Side-chain variants of a minibinder against a VRR-NUC domain-containing protein

The target is a VRR-NUC domain-containing protein, modelled with this sequence: MAAREYKHQIAVMKWSRQPSIRGKWPELALLHHVKNETTEGEKQVAIDRAMGVKKGVPDLCLPVARGMYHGLYIELKSEKGRTSPEQDWWGERLIAQGFAWEVCHGWQSAVRTLEWYLNMSKPR

The starting minibinder has 65 residues: MTEEQIKAYKQFAASFFQMQKKNGSKLSEEKTAKEFSYLAENNGVSESVADLLMKFYREAVEENR

Structure prediction before any mutation:
């Protein structure tokens, strides 16, 4: 993964922890990264797979229901990044299960997406 | 269906389009219609709600040409 992409993910997480933002949306405490790749050797890949790590799972998950959605998954990309077949497979299936799945190019796009999502009404 | 519900559906469909626009998403009526259909199904509401969402979505797209 390009160094710029992980910096964008860090920026989103930092934004979510700002006191004013967390005060407005306490549910952002549930925003988390889902491990979806292994950068080490083949032995560690086998261990991670056995533990349930899956290629193509979106980078960020907000397990908070809003509007008609059960939760939000975000795939974080650089400006020129494209989704992989595995990521598209996950996205389609998440949408079918009632989750929002959004591909965001850069941390600012991800923040706008989170704000859009959290501004929808809470389900009853 | 109440006027409040219709207004909420219109606001959602318009905001959904605006998010696609701001994210630079490739617009696809087919994929959008399918997503609205899943939303209706997963919320136990009539497919007519998905059709209504799609109508409002198309209106929002046209207004922002």
């Amino acid at each position: 993964m390009a160094a710029r992409e992980y910096k964008h993910q860090i920026a989103v997480m930092k934004w979510s922890r700002q006191p004013s933002i967390r005060g407005k949306w306490p549910e952002l405490a549930l925003l988390h990264h889902v491990k979806n790749e292994t950068t080490e050797g083949e032995k560690q890949v086998a261990i991670d797979r056995a533990m349930g790590v899956k290629k193509g799972v979106p980078d960020l998950c907000l397990p908070v229901a809003r509007g008609m959605y059960h939760g939000l998954y975000i795939e974080l990309k650089s400006e020129k990044g494209r989704t992989s077949p595995e990521q598209d497979w996950w996205g389609e299936r998440l949408i079918a299960q009632g989750f929002a799945w959004e591909v965001c190019h850069g941390w600012q796009s991800a923040v706008r997406t989170l704000e859009w999502y959290l501004n929808m009404s809470k389900p009853r | 269906m109440t006027e409040e519900q219709i207004k909420a559906y219109k606001q959602f469909a318009a905001s959904f389009f605006q998010m696609q626009k701001k994210n630079g998403s490739k617009l696809s009526e087919e994929k959008t219609a399918k997503e609205f259909s899943y939303l209706a199904e997963n919320n136990g509401v009539s497919e007519s709600v998905a059709d209504l969402l799609m109508k409002f979505y198309r209106e929002a797209v046209e207004e922002n040409r």

All structures and effects on binding are computed rather than measured, and may be mistaken.

The first round swaps binder methionine 19, which rests against target Thr113 and Trp116 from helix 1, to aspartate. Carrying this swap, the binder forms a far weaker predicted interaction than its parent, the best design so far. No reliable pose emerges, and methionine stays. A short, charged side chain probably covers the tryptophan poorly and is costly to bury.

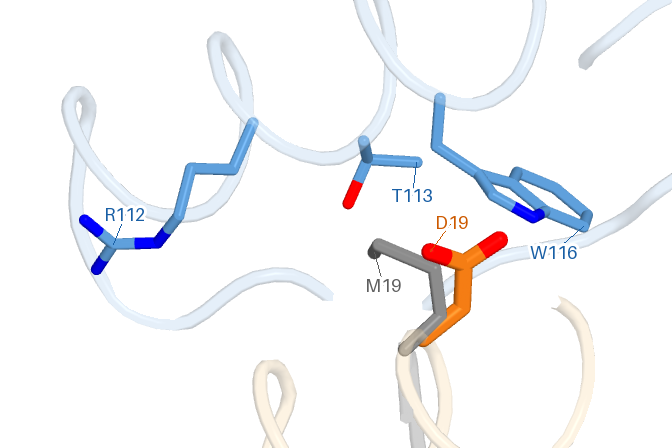
Methionine 19 (gray) to aspartate (orange), overlaid on the parent's pose, with target Arg112, Thr113 and Trp116 in blue. Only one of the repeated predictions is pictured each time, with dashes for its possible hydrogen bonds; the description keeps to bonds found in a majority of the models.

Round two changes glutamine 5, a helix 1 residue without a lasting target contact, to aspartate. The modelled interface is better than the parent's, and the swap is kept. Asp5 forms a salt bridge with target Arg124, suggesting that negative charge suits this neighbourhood. Binder Tyr9 and Phe12 also gain packing around target Met68, while binder Ser15 and Asn23 lose hydrogen bonds.

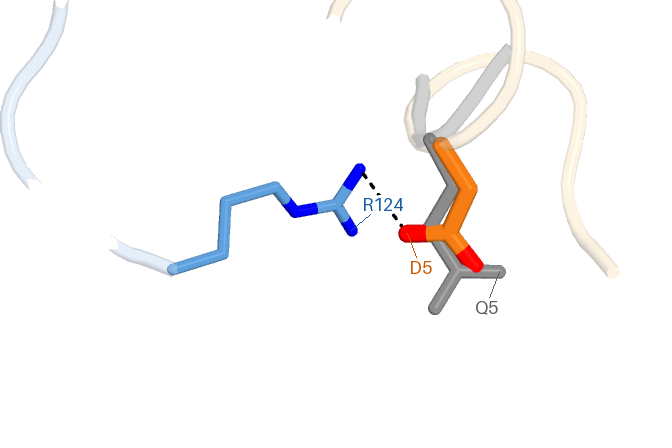
Glutamine 5 to aspartate beside target Arg124, with the old binder overlaid on the new pose.

Round three swaps glutamine 11 to glutamate and asparagine 23 to glutamine, both in helix 1. The former grazes target Ser121, and the latter hydrogen-bonds to target Glu102. The pair improves predicted binding and is carried forward. Both new residues keep the same contacts, so the gain is unexplained and cannot be assigned to either.

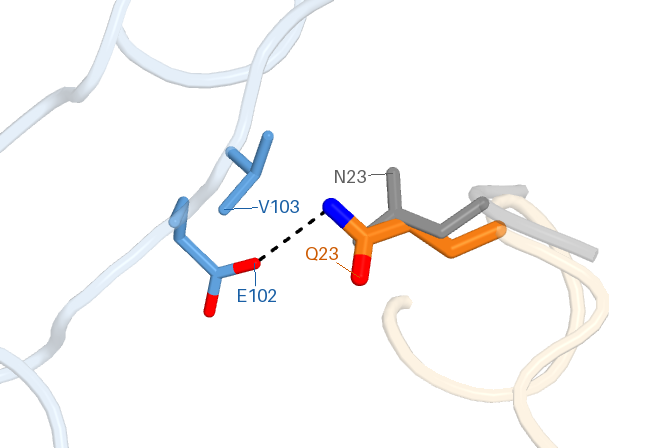
Asparagine 23 to glutamine, with target Glu102 and Val103.

Round four changes phenylalanine 12, which sits among target loop residues Gly67, Met68, Tyr69 and Met120, to methionine. When this swap enters the parent's first helix, predicted binding declines sharply. The variant cannot be placed with confidence and is dropped. A flexible chain probably cannot replace a broad ring spanning two loops.

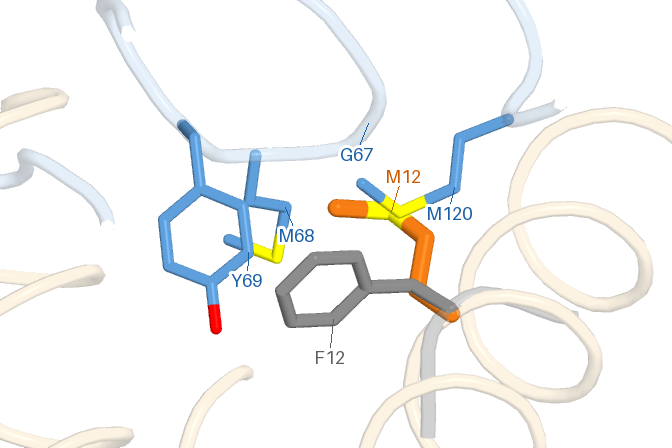
Phenylalanine 12 to methionine, overlaid on the parent's pose, with target Gly67, Met68, Tyr69 and Met120.

Round five swaps leucine 39, which lies against target Met68, Tyr69 and Gly98 from helix 2, to histidine. With histidine, the binder is expected to interact far more weakly than the parent. It has no dependable pose, and leucine remains. A polar ring seems ill suited to this largely nonpolar site.

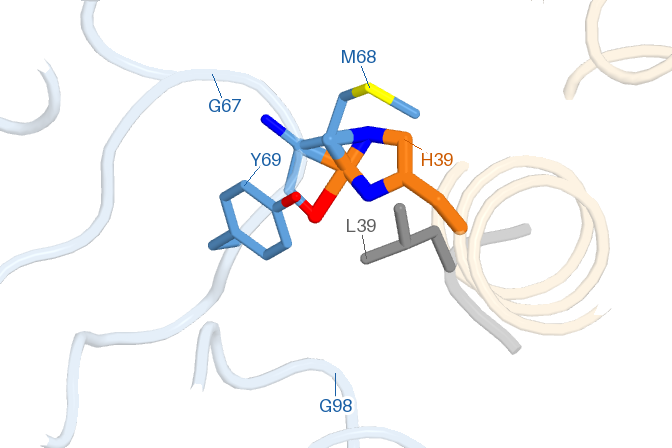
Leucine 39 to histidine, with target Gly67, Met68, Tyr69 and Gly98.

Round six changes the same leucine 39 to alanine, and asparagine 43 to histidine. Asn43, also in helix 2, touches target Met68 and hydrogen-bonds to its backbone. The predicted interface is far worse than the parent's. No convincing pose is found, and neither swap is kept. Alanine may leave a cavity, or histidine may miss the backbone bond.

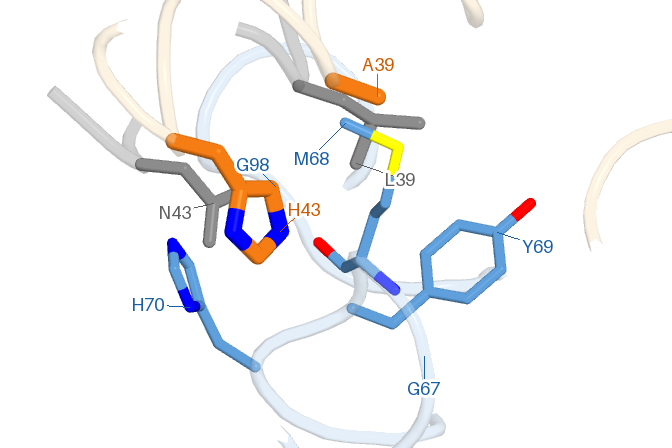
Leucine 39 to alanine and asparagine 43 to histidine, with target Gly67 through His70 and Gly98.

Round seven swaps binder methionine 19, now resting on target Trp116, to lysine, and helix 2 tyrosine 38, which covers target Ile95 and Ala96, to phenylalanine. The combination greatly impairs predicted binding and is set aside. Both residues retain their packing, and Lys19 adds a salt bridge to target Glu102, so the contacts do not explain the loss. Partial burial of the charge is one possibility.

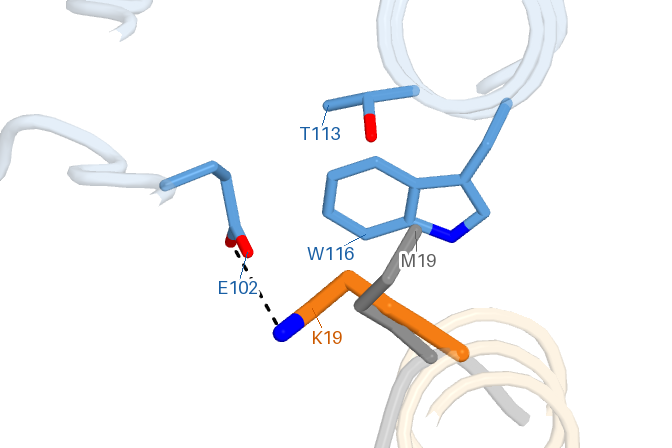
Methionine 19 to lysine, with target Glu102, Thr113 and Trp116.

Round eight changes helix 1 glutamate 4, salt-bridged to target Arg124, to tryptophan, and binder methionine 19, against target Trp116, to tyrosine. When both are introduced, predicted binding holds about steady, and the parent stays. Trp4 makes no stable contact, whereas Tyr19 meets target Trp116 and hydrogen-bonds to target Glu102 and Thr113. Binder Glu35 also gains a hydrogen bond to target Tyr69. Gains and losses may cancel, or both swaps may be neutral.

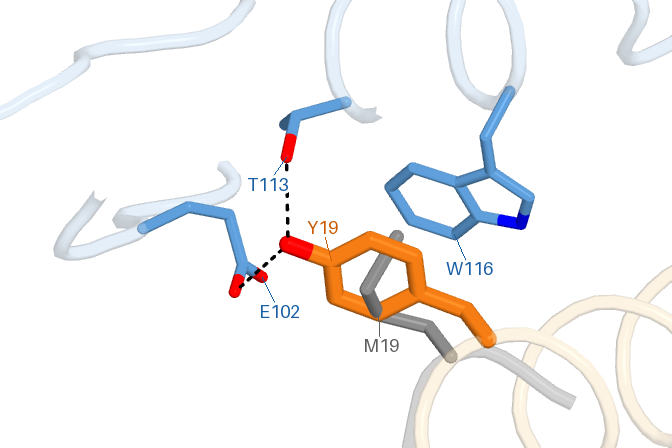
Methionine 19 to tyrosine, with target Glu102, Thr113 and Trp116.

Round nine swaps that same methionine 19 to asparagine, and asparagine 42 to glutamine. From helix 2, Asn42 touches target His70, Gln97 and Gly98, hydrogen-bonding to the target's Ala96 backbone and, through its own backbone, to His70. Carrying both swaps, the binder forms a far weaker predicted interaction. Its pose is uncertain, and the pair is discarded. Asn19 may be too short, or Gln42 too long for those bonds.

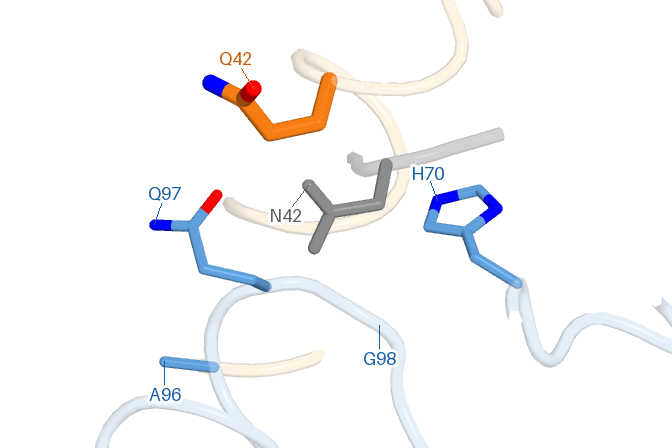
Asparagine 42 to glutamine, with target His70, Ala96, Gln97 and Gly98.

Round ten changes serine 15 to leucine. This helix 1 serine touches target Met120, and its backbone hydrogen-bonds to target Trp116. The computed interface is far worse than the parent's. No reliable pose results, and serine stays. There is probably too little room here for leucine.

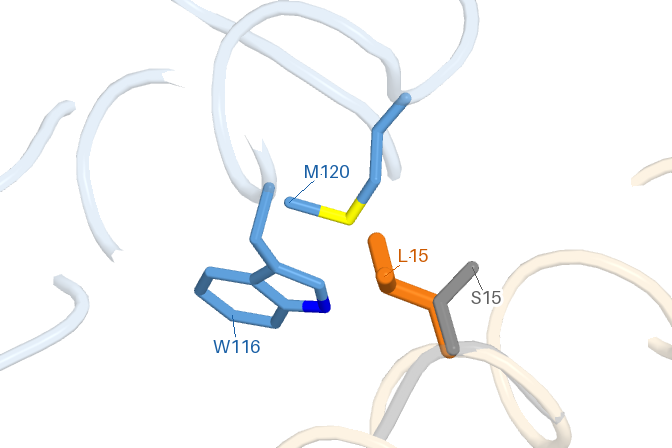
Serine 15 to leucine, overlaid on the parent's pose, with target Trp116 and Met120.

Round eleven swaps lysine 22, a helix 1 residue with no persistent target contact, to methionine. The swap improves predicted binding and joins the parent. Met22 lies against target Arg112 and Trp116, probably extending the nonpolar cover over the tryptophan. Binder Gln18 now also reaches that ring, and binder Gln23 hydrogen-bonds to the backbone of target Val103.

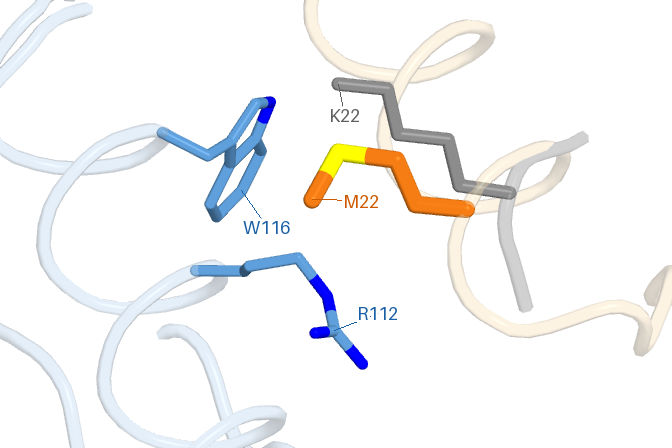
Lysine 22 to methionine, with target Arg112 and Trp116.

Round twelve changes helix 1 tyrosine 9, which leans on target Met68, to glycine. When glycine is introduced, predicted binding declines, so tyrosine is retained. Gly9 loses the contact, and binder Phe12 loses target Gly67 and Met68, although some hydrogen bonds appear elsewhere. The tyrosine may help seat Phe12, and glycine may also loosen the helix.

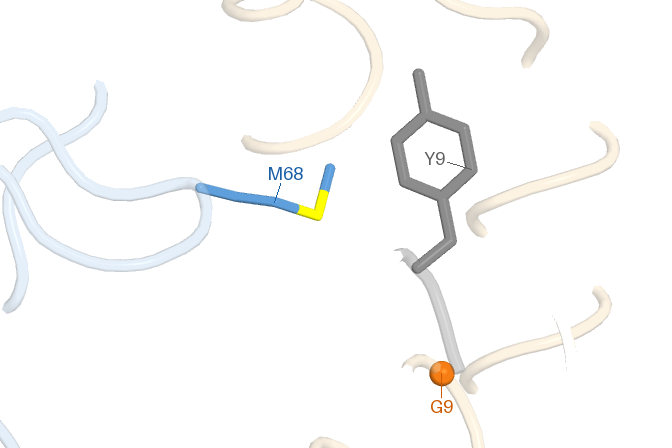
Tyrosine 9 to glycine, with target Met68.

Round thirteen swaps binder tyrosine 9 to leucine and asparagine 43 to phenylalanine. Both old residues touch target Met68, with Asn43 also bonding to its backbone. With this pair, the binder's modelled interaction is far weaker, and the parent stands. Phe43 still touches Met68 but cannot supply the hydrogen bond, and Leu9 makes no lasting contact. Binder Asp5 loses its salt bridge and Phe12 some packing. Either swap could be responsible.

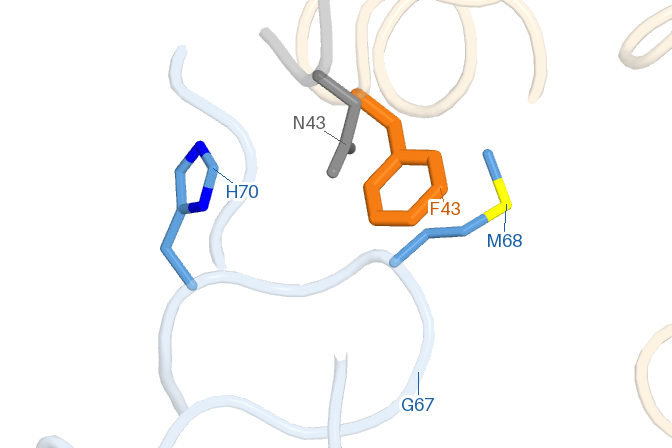
Asparagine 43 to phenylalanine, with target Gly67, Met68 and His70.

Round fourteen changes leucine 53, which meets target Met68 from helix 3, to phenylalanine. The predicted interface is far worse than the parent's, and leucine is kept. Phe53 still reaches Met68, but binder Tyr9 and Phe12 no longer do. The larger ring probably disturbs their fit by more than new hydrogen bonds from binder Ser15 and Gln23 can repay.

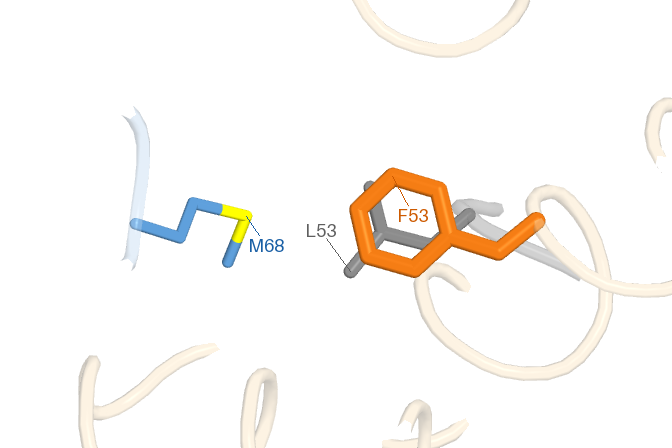
Leucine 53 to phenylalanine, with target Met68.

Round fifteen swaps binder tyrosine 38, lying on target helix residues Ile95 and Ala96, to isoleucine. The swap hardly moves predicted binding and is not adopted. Ile38 covers both residues, although binder Leu39 loses target Gly98 and binder Asn42 loses target His70. Nonpolar bulk appears sufficient here, even without a ring.

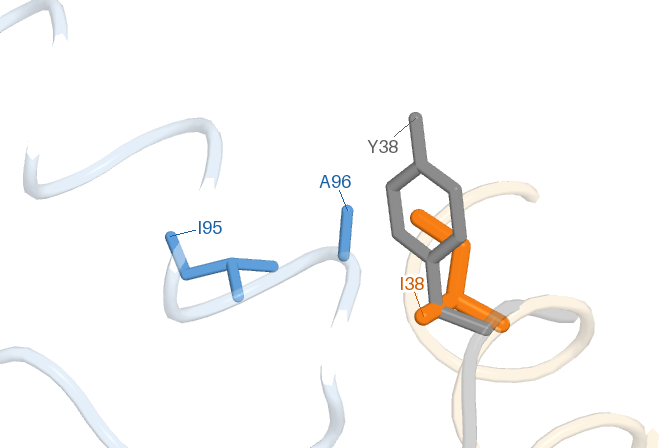
Tyrosine 38 to isoleucine, with target Ile95 and Ala96.

Round sixteen changes helix 1 glutamine 18, against target Trp116, to histidine, and helix 2 leucine 39, against target Met68, Tyr69 and Gly98, to phenylalanine. When both enter the parent, predicted binding falls steeply. The variant has no trustworthy pose and is dropped. Crowding at position 39 would fit the earlier result with histidine there, but His18 may contribute.

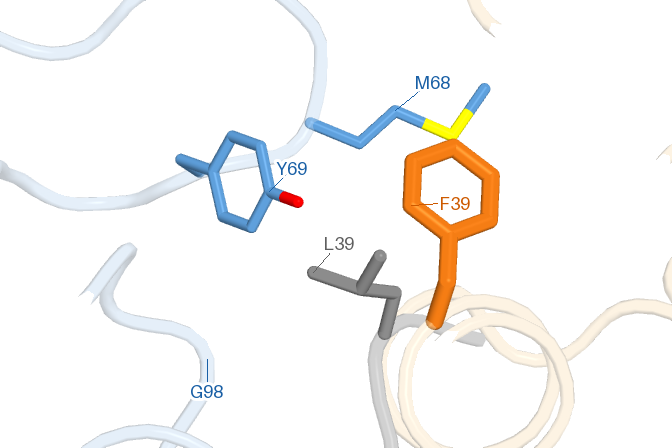
Leucine 39 to phenylalanine, with target Met68, Tyr69 and Gly98.

Round seventeen swaps helix 2 glutamate 35, which touches target Ile95, to glutamine. Carrying glutamine, the binder forms a predicted interaction that roughly matches the parent's, so glutamate stays. Gln35 keeps the same contact, suggesting that charge matters little here.

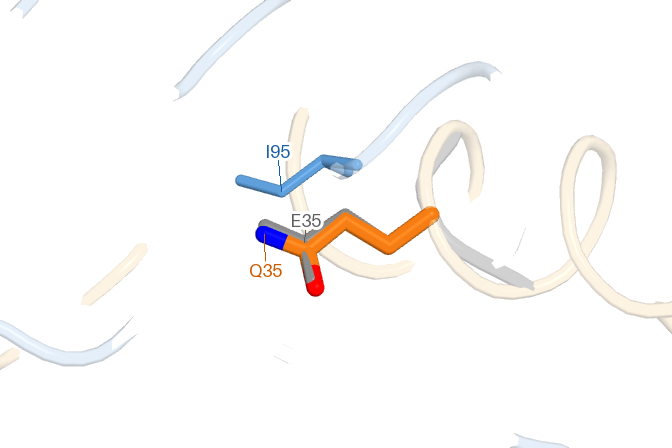
Glutamate 35 to glutamine, with target Ile95.

Round eighteen changes binder methionine 19, now against target Glu102, Thr113 and Trp116, to glutamine, and helix 3 alanine 60, which has no stable target contact, to valine. The modelled interface is about equal to the parent's, and neither swap is kept. Gln19 touches Trp116 and hydrogen-bonds to Glu102 and Thr113, while Val60 gains no partner and binder Gln18 loses the tryptophan. Glutamine's similar length may let it stand in for methionine.

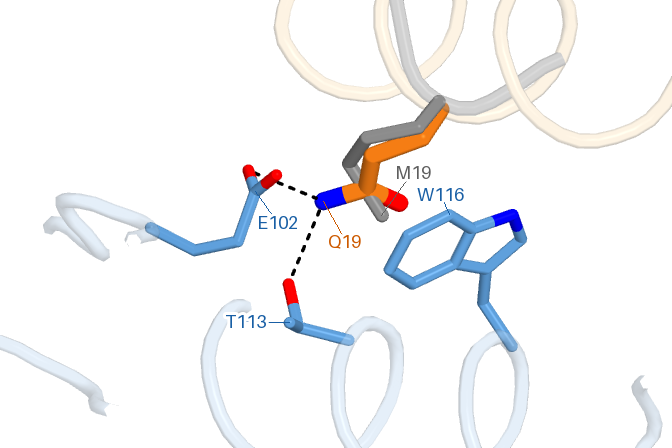
Methionine 19 to glutamine, with target Glu102, Thr113 and Trp116.

Round nineteen swaps binder aspartate 5, salt-bridged to target Arg124, to glutamate. When this swap is introduced, predicted binding stays about level, and aspartate remains. Glu5 has no steady partner, so the bridge itself seems dispensable, and nearby negative charge may be enough.

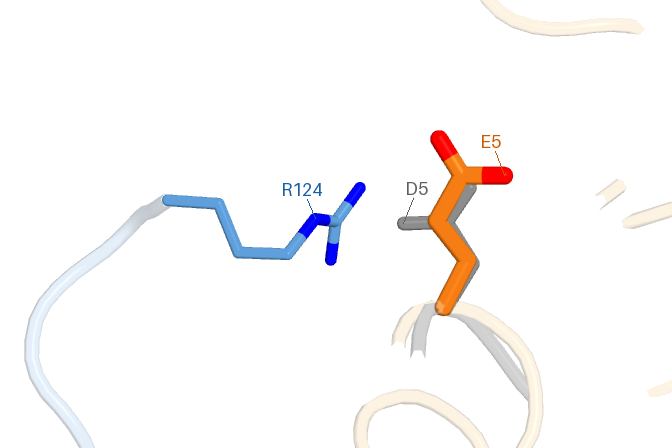
Aspartate 5 to glutamate, with target Arg124.

The best design overall comes from round eleven and carries Asp5, Glu11, Met22 and Gln23. Its interface is confidently modelled, and its predicted binding is far better than that of the starting design. Its sequence is: MTEEDIKAYKEFAASFFQMQKMQGSKLSEEKTAKEFSYLAENNGVSESVADLLMKFYREAVEENR

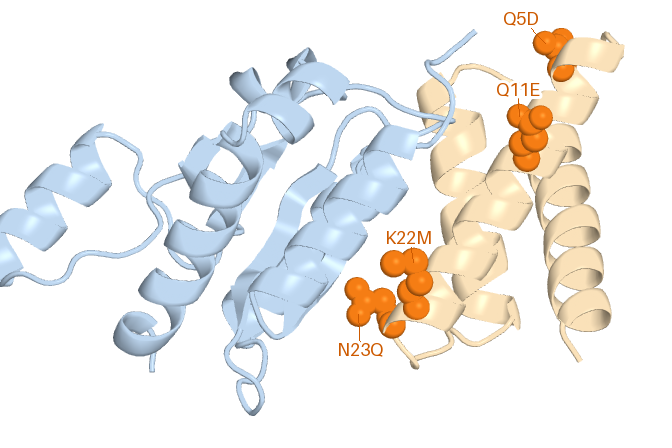
The final complex, with the target pale blue, the binder pale orange and side chains that differ from the start as orange spheres.

The predictions favor a binder that fits closely around two target features. At the loop bearing Met68 and Tyr69, they prefer aromatic residues at binder positions 9 and 12 and leucines at 39 and 53, where rings fare badly. Binder Asn42 and Asn43 bond to the target backbone and seem worth preserving, although they are varied only alongside other swaps. At target Trp116, the preference is for a small residue at binder position 15, methionine at 22 and a long, uncharged side chain at 19, where paired swaps suggest that tyrosine or glutamine also serves.

Around these features, the predictions favor an acidic residue at binder position 5, and Glu11 with Gln23 as a pair, while tolerating glutamine at 35 and isoleucine at 38. They argue against a short or charged residue at 19, added bulk at 15 or 53, and removal of the aromatic side chains around target Met68.